# Side-chain changes in a nanobody designed against a minor tail protein

Target sequence: MASIDYVAKHIKDPDAVLDYPLGWKDWLVPGDTIVNATATLAGGTAAIDQVEHTNDVVTVWLSGGVVGQKCEITVHIVTDQGREDDRTILVTVKQR

Starting nanobody (VHH) sequence: DVQLVESGGGLVQPGGSLRLSCAASGDISRIKAMGWYRQAPGKQRELVATIIRSGITNYADSVKGRFTISRDNAKNTVYLQMNSLRPEDTAVYYCNAGVQIAPGTVEQYWGQGTLVTVSS

Here is the predicted structure of the unmutated complex.
């Protein structure tokens, strides 16, 4: 049985527009920083509104979705030293 | 495909003002958000301000109350009005866009940068 390792799991109300962080501090070598990010949402009807980053955190802003849906957001980063990595979070849409 | 072209950088004295512009061209209907980052000499790139398609804005704490991001949809241009400039605002300022490149996928795109120098 295959499983997906999520770095975090979250809950989102369908009416909320919320930011969800993914961190790479433990993965980055000293002096390296995030310089680009791509975010992919799979599952459900939520939408990615924005992708932002700091030196070691990517933040993805989400809107929409329907109660009961589960959304996987996979973020791909490129670093200043030319390294690349993927991390995935799970967002479950629930009424609040 | 989306291209971003910055303009408006230059030399200004402390306390002065400057307005940066970023014109977007190409598949502009795919742009979900635009914003500004900056990178000072010897420092890492940092987020300055963003505006998403709905008009919601966000600012770094270091620029709140001094900088204003705005958008002219007719010209597909985003502006950064920088007031009360300080020497620590000296940096190359990069335009950034979040572009939908496929269903459910948003990628960051970057301009070439424009230099802002705040010096007496």
């Amino acid at each position: 049985m295959a499983s997906i390792d999520y770095v975090a799991k979250h809950i989102k109300d369908p009416d909320a527009v919320l930011d969800y962080p993914l961190g790479w501090k433990d993965w980055l070598v000293p002096g390296d920083t995030i310089v680009n990010a791509t975010a992919t949402l799979a599952g459900g009807t939520a939408a990615i509104d924005q992708v932002e980053h700091t030196n070691d955190v990517v933040t993805v802003w989400l809107s929409g979705g329907v109660v009961g849906q589960k959304c996987e957001i996979t973020v791909h980063i490129v670093t200043d030293q030319g390294r690349e990595d993927d991390r995935t979070i799970l967002v479950t849409v629930k009424q609040r | 495909d989306v291209q971003l072209v910055e303009s408006g950088g230059g030399l200004v004295q402390p306390g002065g003002s400057l307005r940066l512009s970023c014109a977007a061209s190409g598949d502009i209907s795919r742009i979900k958000a635009m914003g500004w980052y900056r990178q000072a000499p010897g420092k890492q790139r940092e987020l300055v301000a963003t505006i998403i398609r709905s008009g919601i804005t966000n600012y770094a704490d270091s620029v709140k109350g001094r900088f204003t991001i705005s958008r002219d949809n007719a010209k597909n241009t985003v502006y950064l009005q920088m007031n009360s400039l300080r020497p620590e605002d000296t940096a190359v300022y990069y335009c950034n866009a979040g572009v939908q490149i496929a269903p459910g996928t948003v990628e960051q795109y970057w301009g070439q940068g424009t230099l802002v120098t705040v010096s007496s």

The site lay mainly on the target's strands, spanning Val35 to Leu41 and Ala47 to His53. The binder's CDR3 ran alongside the first stretch, pairing backbone to backbone with target Ala37, Ala39 and Leu41, while CDR1, CDR2 and the framework met the second. Residues are numbered sequentially along each chain, not by an antibody scheme.

All structures and binding outcomes described here were computed, and none was measured. Each variant was made from, and compared with, the working design, meaning the best obtained up to that point.

## G98T

Relative to the starting design, G98T was predicted to bind far worse. Gly98, in the binder's CDR3, had only grazed target Gln50. The variant could not be placed reliably on the target, so no contacts were available to explain the loss.

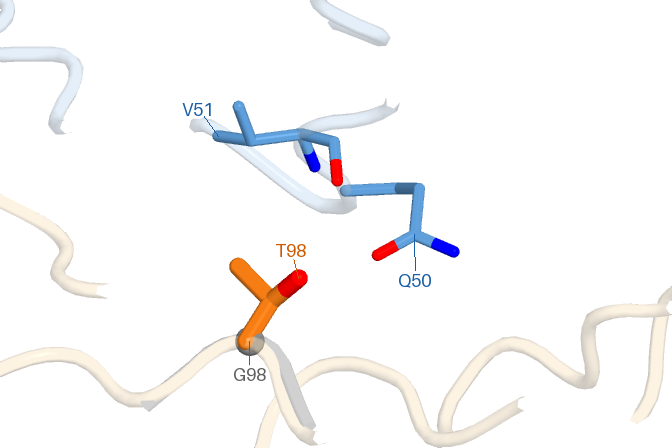
G98T laid onto the earlier pose near target Gln50 and Val51, with the old side chain gray, the new one orange and target residues blue. These views use one predicted model apiece and draw its polar contacts as dashes; some don't hold up in repeat predictions, and the text doesn't count them.

## E107H/Q108H

With E107H/Q108H in CDR3, the modelled binder held the target far less firmly. Binder Glu107 had rested on target Thr38, while Gln108 had hydrogen-bonded to target Ala37, Val51 and His53. No dependable pose emerged. A rigid ring may have been unable to reproduce the glutamine's links between strands, although the changes were not separated.

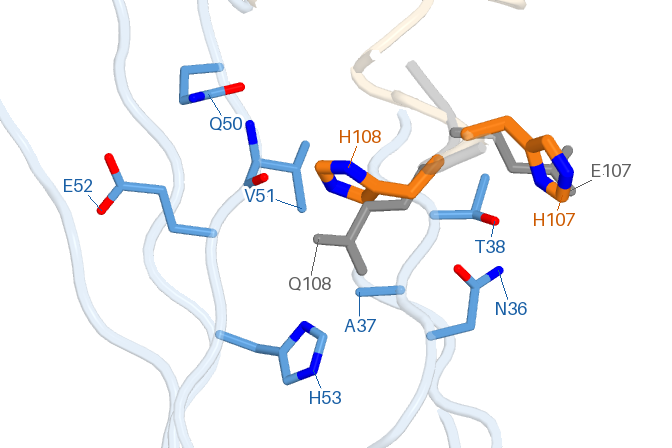
E107H/Q108H laid onto the earlier pose beside target Asn36 to Thr38 and Gln50 to His53.

## G98Y/G104K

The prediction for G98Y/G104K was much weaker binding. Both changes put large side chains on CDR3 glycines, one near target Gln50 and the other paired with the backbone of target Leu41. The binder's placement became uncertain, and neither change could be blamed individually.

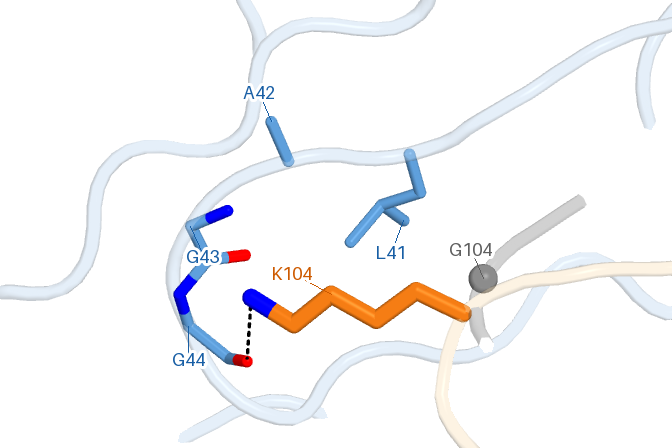
G104K near target Leu41, Ala42, Gly43 and Gly44.

## S54K

Relative to the starting design, S54K was predicted to bind better. Ser54, in the binder's CDR2, had made no consistent contact. The lysine only brushed target Val17, and binder Leu47 lost its packing on target Glu52, so the contacts did not account for the gain. A positive charge may have suited this acidic target. The variant became the working design.

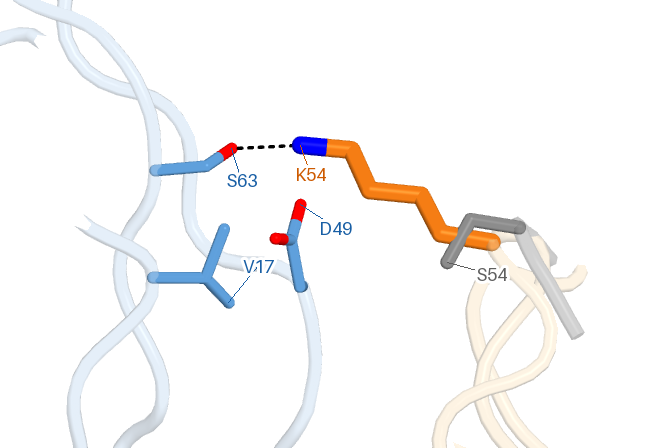
S54K near target Val17, Asp49 and Ser63.

## A33M/I56L

With A33M/I56L, the binder's computed hold on the target was far weaker. Ala33 in CDR1 had sat against target Gln50, and Ile56 in CDR2 against target Val17. Added length at one position or altered branching at the other might have spoiled the fit, but there was no credible pose to examine.

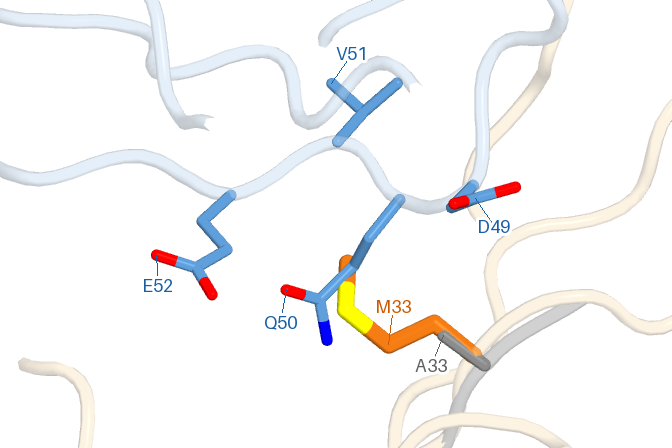
A33M laid onto the earlier pose beside target Asp49 to Glu52.

## G104A/T105D

G104A/T105D amounted to a large predicted loss. Binder Gly104 had paired with the backbone of target Leu41, and Thr105 had hydrogen-bonded to target Thr40. The variant found no convincing position. Stiffening CDR3 and bringing a negative charge to an acidic target were both possible causes.

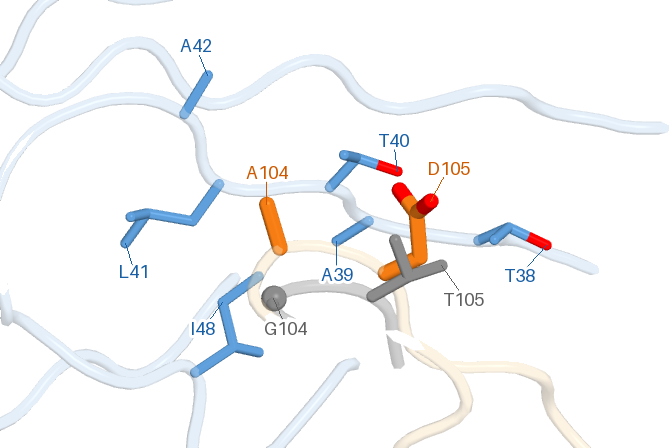
G104A/T105D laid onto the earlier pose near target Thr38 to Ala42 and Ile48.

## G104L

Relative to the working design, G104L was expected to bind far worse. The leucine kept the backbone hydrogen bond to target Leu41 and even packed against that residue, so the contacts offered no explanation. Glycine can adopt backbone angles that strain other residues, and this part of CDR3 may have needed that freedom.

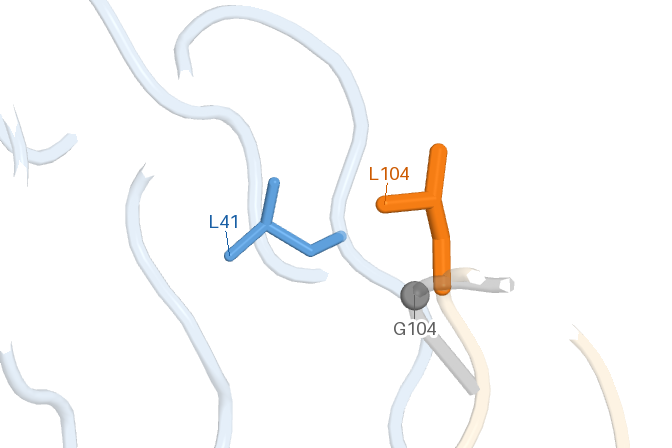
G104L beside target Leu41.

## E107D

With E107D, the modelled binder held the target about as firmly. The shorter acid kept the packing on target Thr38 and added hydrogen bonds to it and to target Asn36. Binder Ile52 gained contact with target Asp49, while binder Tyr37 lost packing on target His53. The new bonds perhaps did little more than replace bonds to water, and the change was not retained.

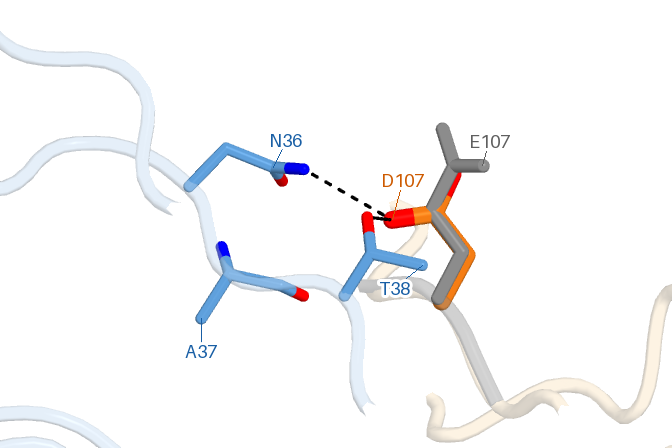
E107D beside target Asn36, Ala37 and Thr38.

## V106N

The computed verdict on V106N was far worse. Binder Val106 had paired with the backbone of target Ala39 and packed on target Ile48 and Val51. The variant had no trustworthy pose. Asparagine is polar and favors strands less than valine does, so it probably suited neither the hydrophobic patch nor the pairing.

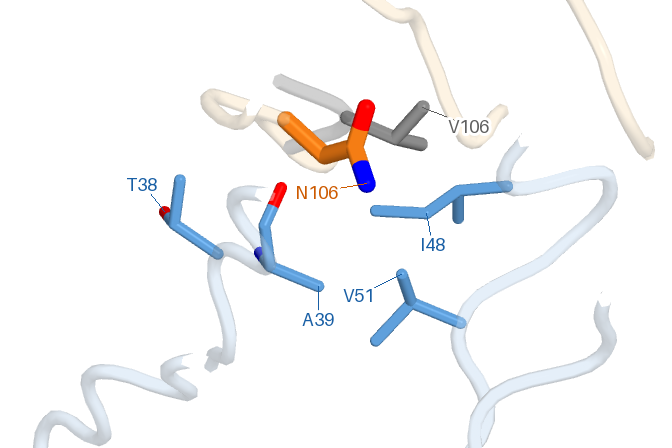
V106N laid onto the earlier pose among target Thr38, Ala39, Ile48 and Val51.

## A33M

Relative to the working design, A33M alone was predicted to bind far worse, again without a reliable pose. The earlier loss therefore did not require I56L. Binder Ala33 already touched target Gln50, which suggested that there was little room for a long side chain.

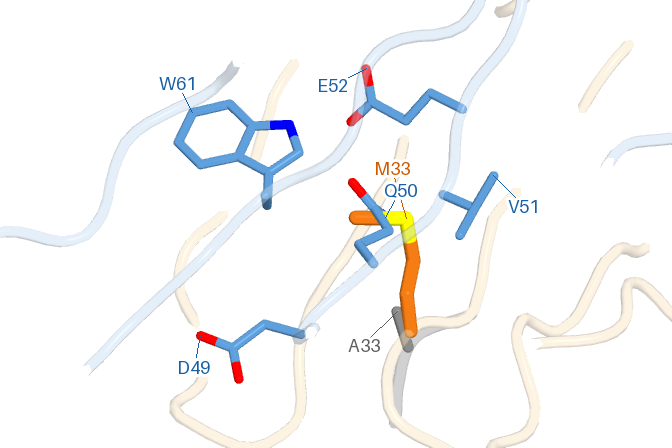
A33M laid onto the earlier pose near target Asp49 to Glu52 and Trp61.

## N58I

With N58I in CDR2, the binder was predicted to hold the target less firmly. The asparagine had lightly touched target Glu52 and Trp61. Isoleucine packed on Trp61 but no longer met Glu52, and binder Gln108 lost packing on target Ala37. A polar residue may have been the better neighbor for the glutamate.

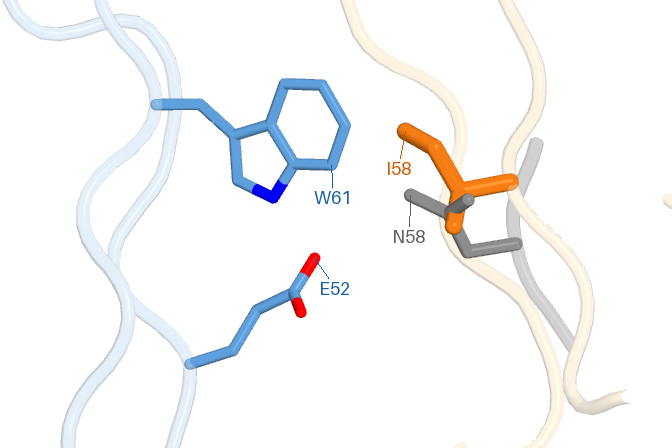
N58I beside target Glu52 and Trp61.

## I52M/Q108D

I52M/Q108D came out far worse in prediction. Binder residue 52 moved from target Gln50 to Val17 and Trp61. Binder Asp108 kept the bonds to target Ala37 and His53 but, being shorter than glutamine, apparently could not reach Val51. Binder Tyr37 also exchanged target His53 for Glu52. New hydrogen bonds from binder Asn96 and Glu107 did not compensate, and the responsibility of each change remained unresolved.

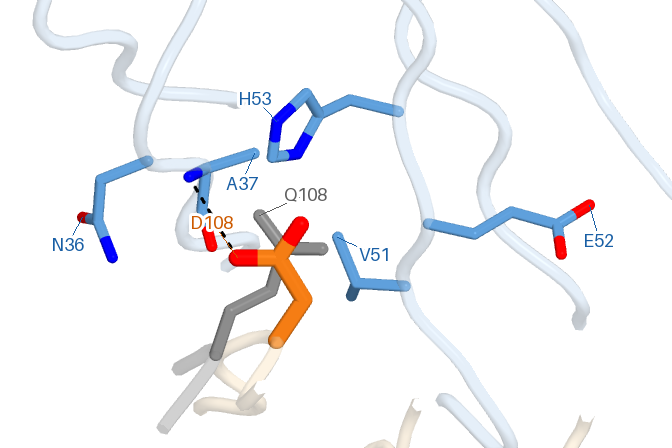
Q108D near target Asn36, Ala37 and Val51 to His53.

## T105V

Relative to the working design, T105V was expected to bind far worse. Valine resembles threonine in shape but lacks its hydroxyl, and the hydrogen bond to target Thr40 gave way to packing alone. Binder Tyr37, Gln44 and Gln108 also lost packing contacts. The hydroxyl may thus have helped seat the whole binder.

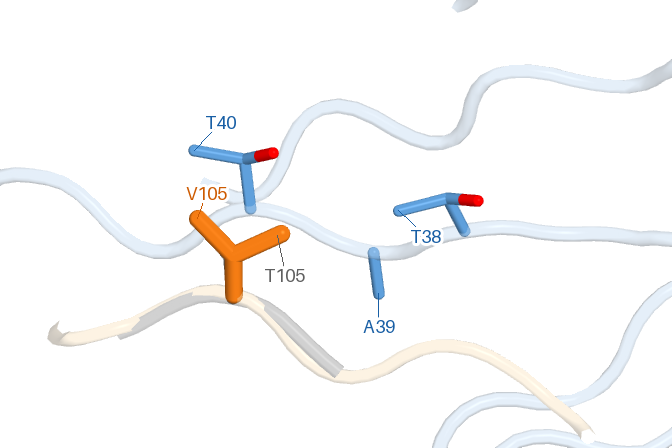
T105V beside target Thr38, Ala39 and Thr40.

## G98T/E107D

With G98T/E107D, the modelled binder held the target more firmly. Binder Thr98 packed on target Gln50 and hydrogen-bonded to the backbone of target Val51, where glycine had made no lasting contact. Asp107 again bonded to target Asn36 and Thr38. Binder Lys32 gained a bond to the backbone of target Ile48, although binder Thr50 lost its bond to target Glu52.

G98T had been strongly unfavorable in the starting design, and E107D alone had been neutral. The threonine's effect therefore seemed to depend on context, whether binder Lys54, Asp107 or both. Both changes entered the working design.

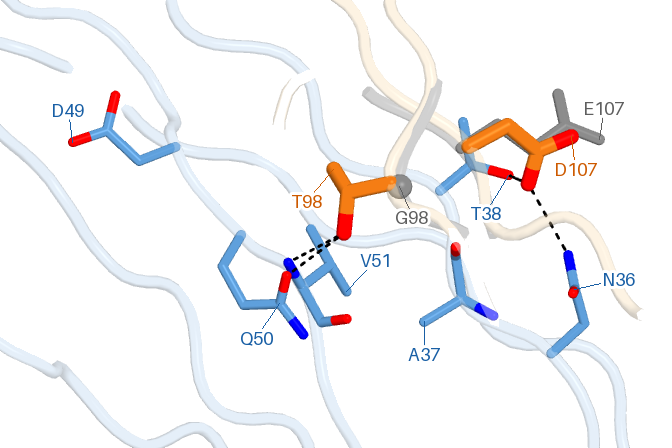
G98T/E107D near target Asn36 to Thr38 and Asp49 to Val51.

## T50W/D107A

T50W/D107A was a predicted improvement. In CDR2, Thr50 had packed only on target Gln50. The tryptophan spread across target Gln50, Glu52 and Trp61 and hydrogen-bonded to Glu52, as its broad ring and NH group allow. Binder Ala107 gave up the aspartate's hydrogen bonds and scarcely met the target.

Binder Lys54 formed a salt bridge with target Asp49, and binder Arg45 bonded to the backbone of target Val35, while Thr98 and Gln108 each lost a contact with target Val51. The larger packing surface and the removal of a negative charge could both have helped. The pair was carried forward.

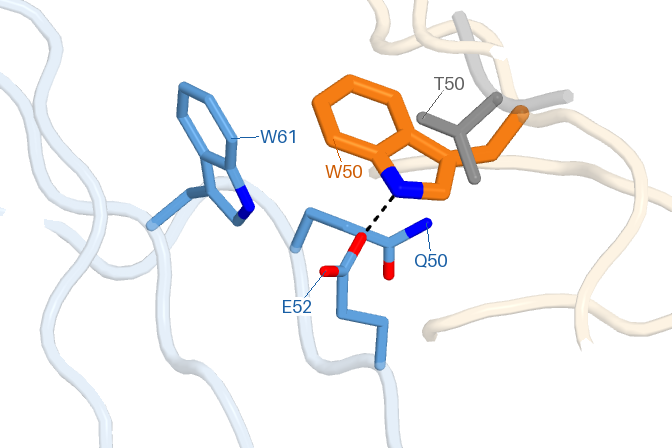
T50W beside target Gln50, Glu52 and Trp61.

## W50R/K54R

Relative to the working design, W50R/K54R was predicted to bind far worse. Binder Arg50 still packed on target Gln50 and Trp61 but lost Glu52, despite their opposite charges. Binder Arg54 kept neither the lysine's salt bridge to target Asp49 nor its hydrogen bond to target Ser63. Positive charge apparently could not substitute for fit, although the changes were not tested separately.

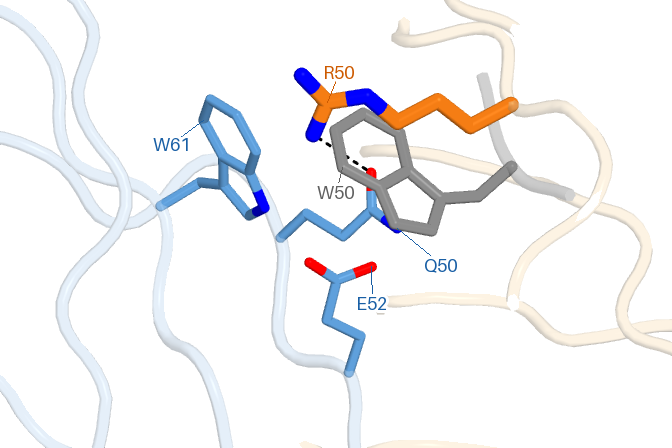
W50R beside target Gln50, Glu52 and Trp61.

## A107S

With A107S, the binder's computed hold was about the same. Serine packed on target Thr38 and hydrogen-bonded to it, where alanine had made only glancing contact. As with E107D, extra hydrogen bonding here seemed to be worth little, and alanine was kept.

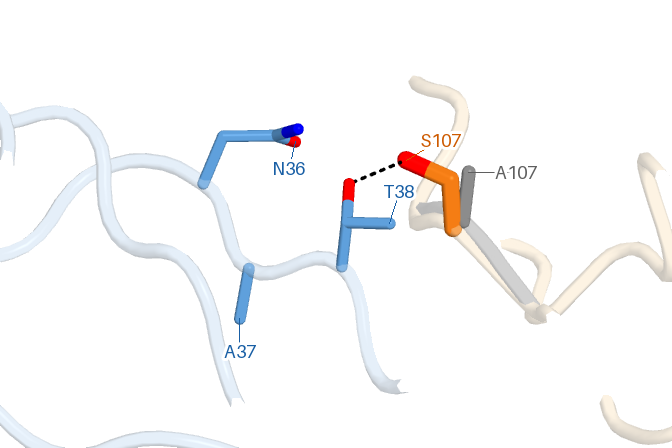
A107S beside target Asn36, Ala37 and Thr38.

## G104F/A107Y

For G104F/A107Y, the prediction was a large loss. Binder Phe104 kept the backbone bond to target Leu41, and Tyr107 bonded to target Asn36 and packed on Thr38. However, binder Gln108 lost its backbone pairing and packing with target Ala37. Either ring might have distorted CDR3, and G104L had already suggested that position 104 tolerated bulk poorly.

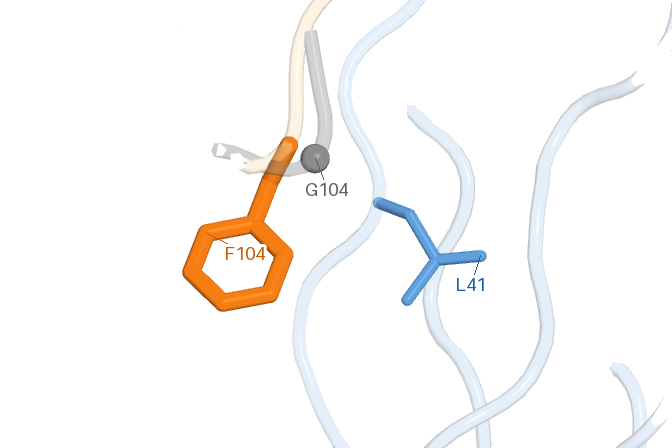
G104F beside target Leu41.

## The final design

The best design carried T50W/S54K/G98T/E107A. It was predicted to bind far better than the starting design, with a confidently modelled interface.

Final sequence: DVQLVESGGGLVQPGGSLRLSCAASGDISRIKAMGWYRQAPGKQRELVAWIIRKGITNYADSVKGRFTISRDNAKNTVYLQMNSLRPEDTAVYYCNATVQIAPGTVAQYWGQGTLVTVSS

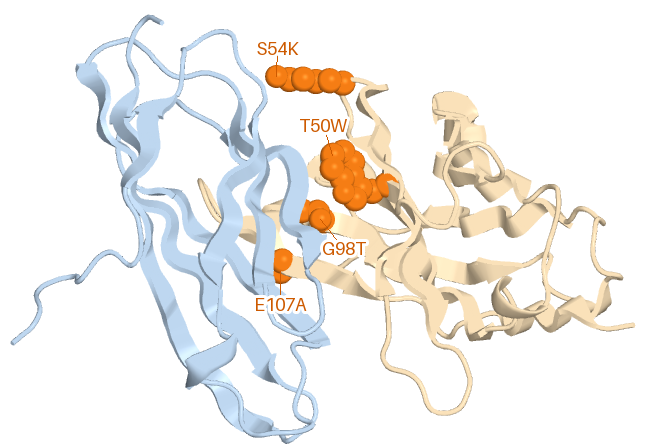
The final complex, with the target pale blue, the binder pale orange and side chains that differ from the start as orange spheres.

## What the target wants from a binder

The predictions favored a CDR3 paired with the target's Ala37 to Leu41 strand. The binder needed glycine at 104, a threonine hydroxyl at 105 facing target Thr40, and hydrophobic valine at 106 against target Ile48. Gln108 linked target Ala37, Val51 and His53, though it was only ever replaced alongside another change. Position 107 accepted glutamate, aspartate, alanine or serine.

Around target Asp49 to Glu52, the predictions favored small alanine at binder position 33 and lysine at 54, which ultimately paired with target Asp49. Tryptophan at 50 and threonine at 98 were favored within combinations. Binder framework residues Tyr37, Gln44, Arg45, Leu47 and Trp110 completed the interface but were never varied.

The predictions argued against bulk at binder positions 33 and 104, losing the hydroxyl at 105, a polar residue at 106, isoleucine at 58, and arginines at 50 and 54 together. Added contacts alone were a poor guide to predicted binding.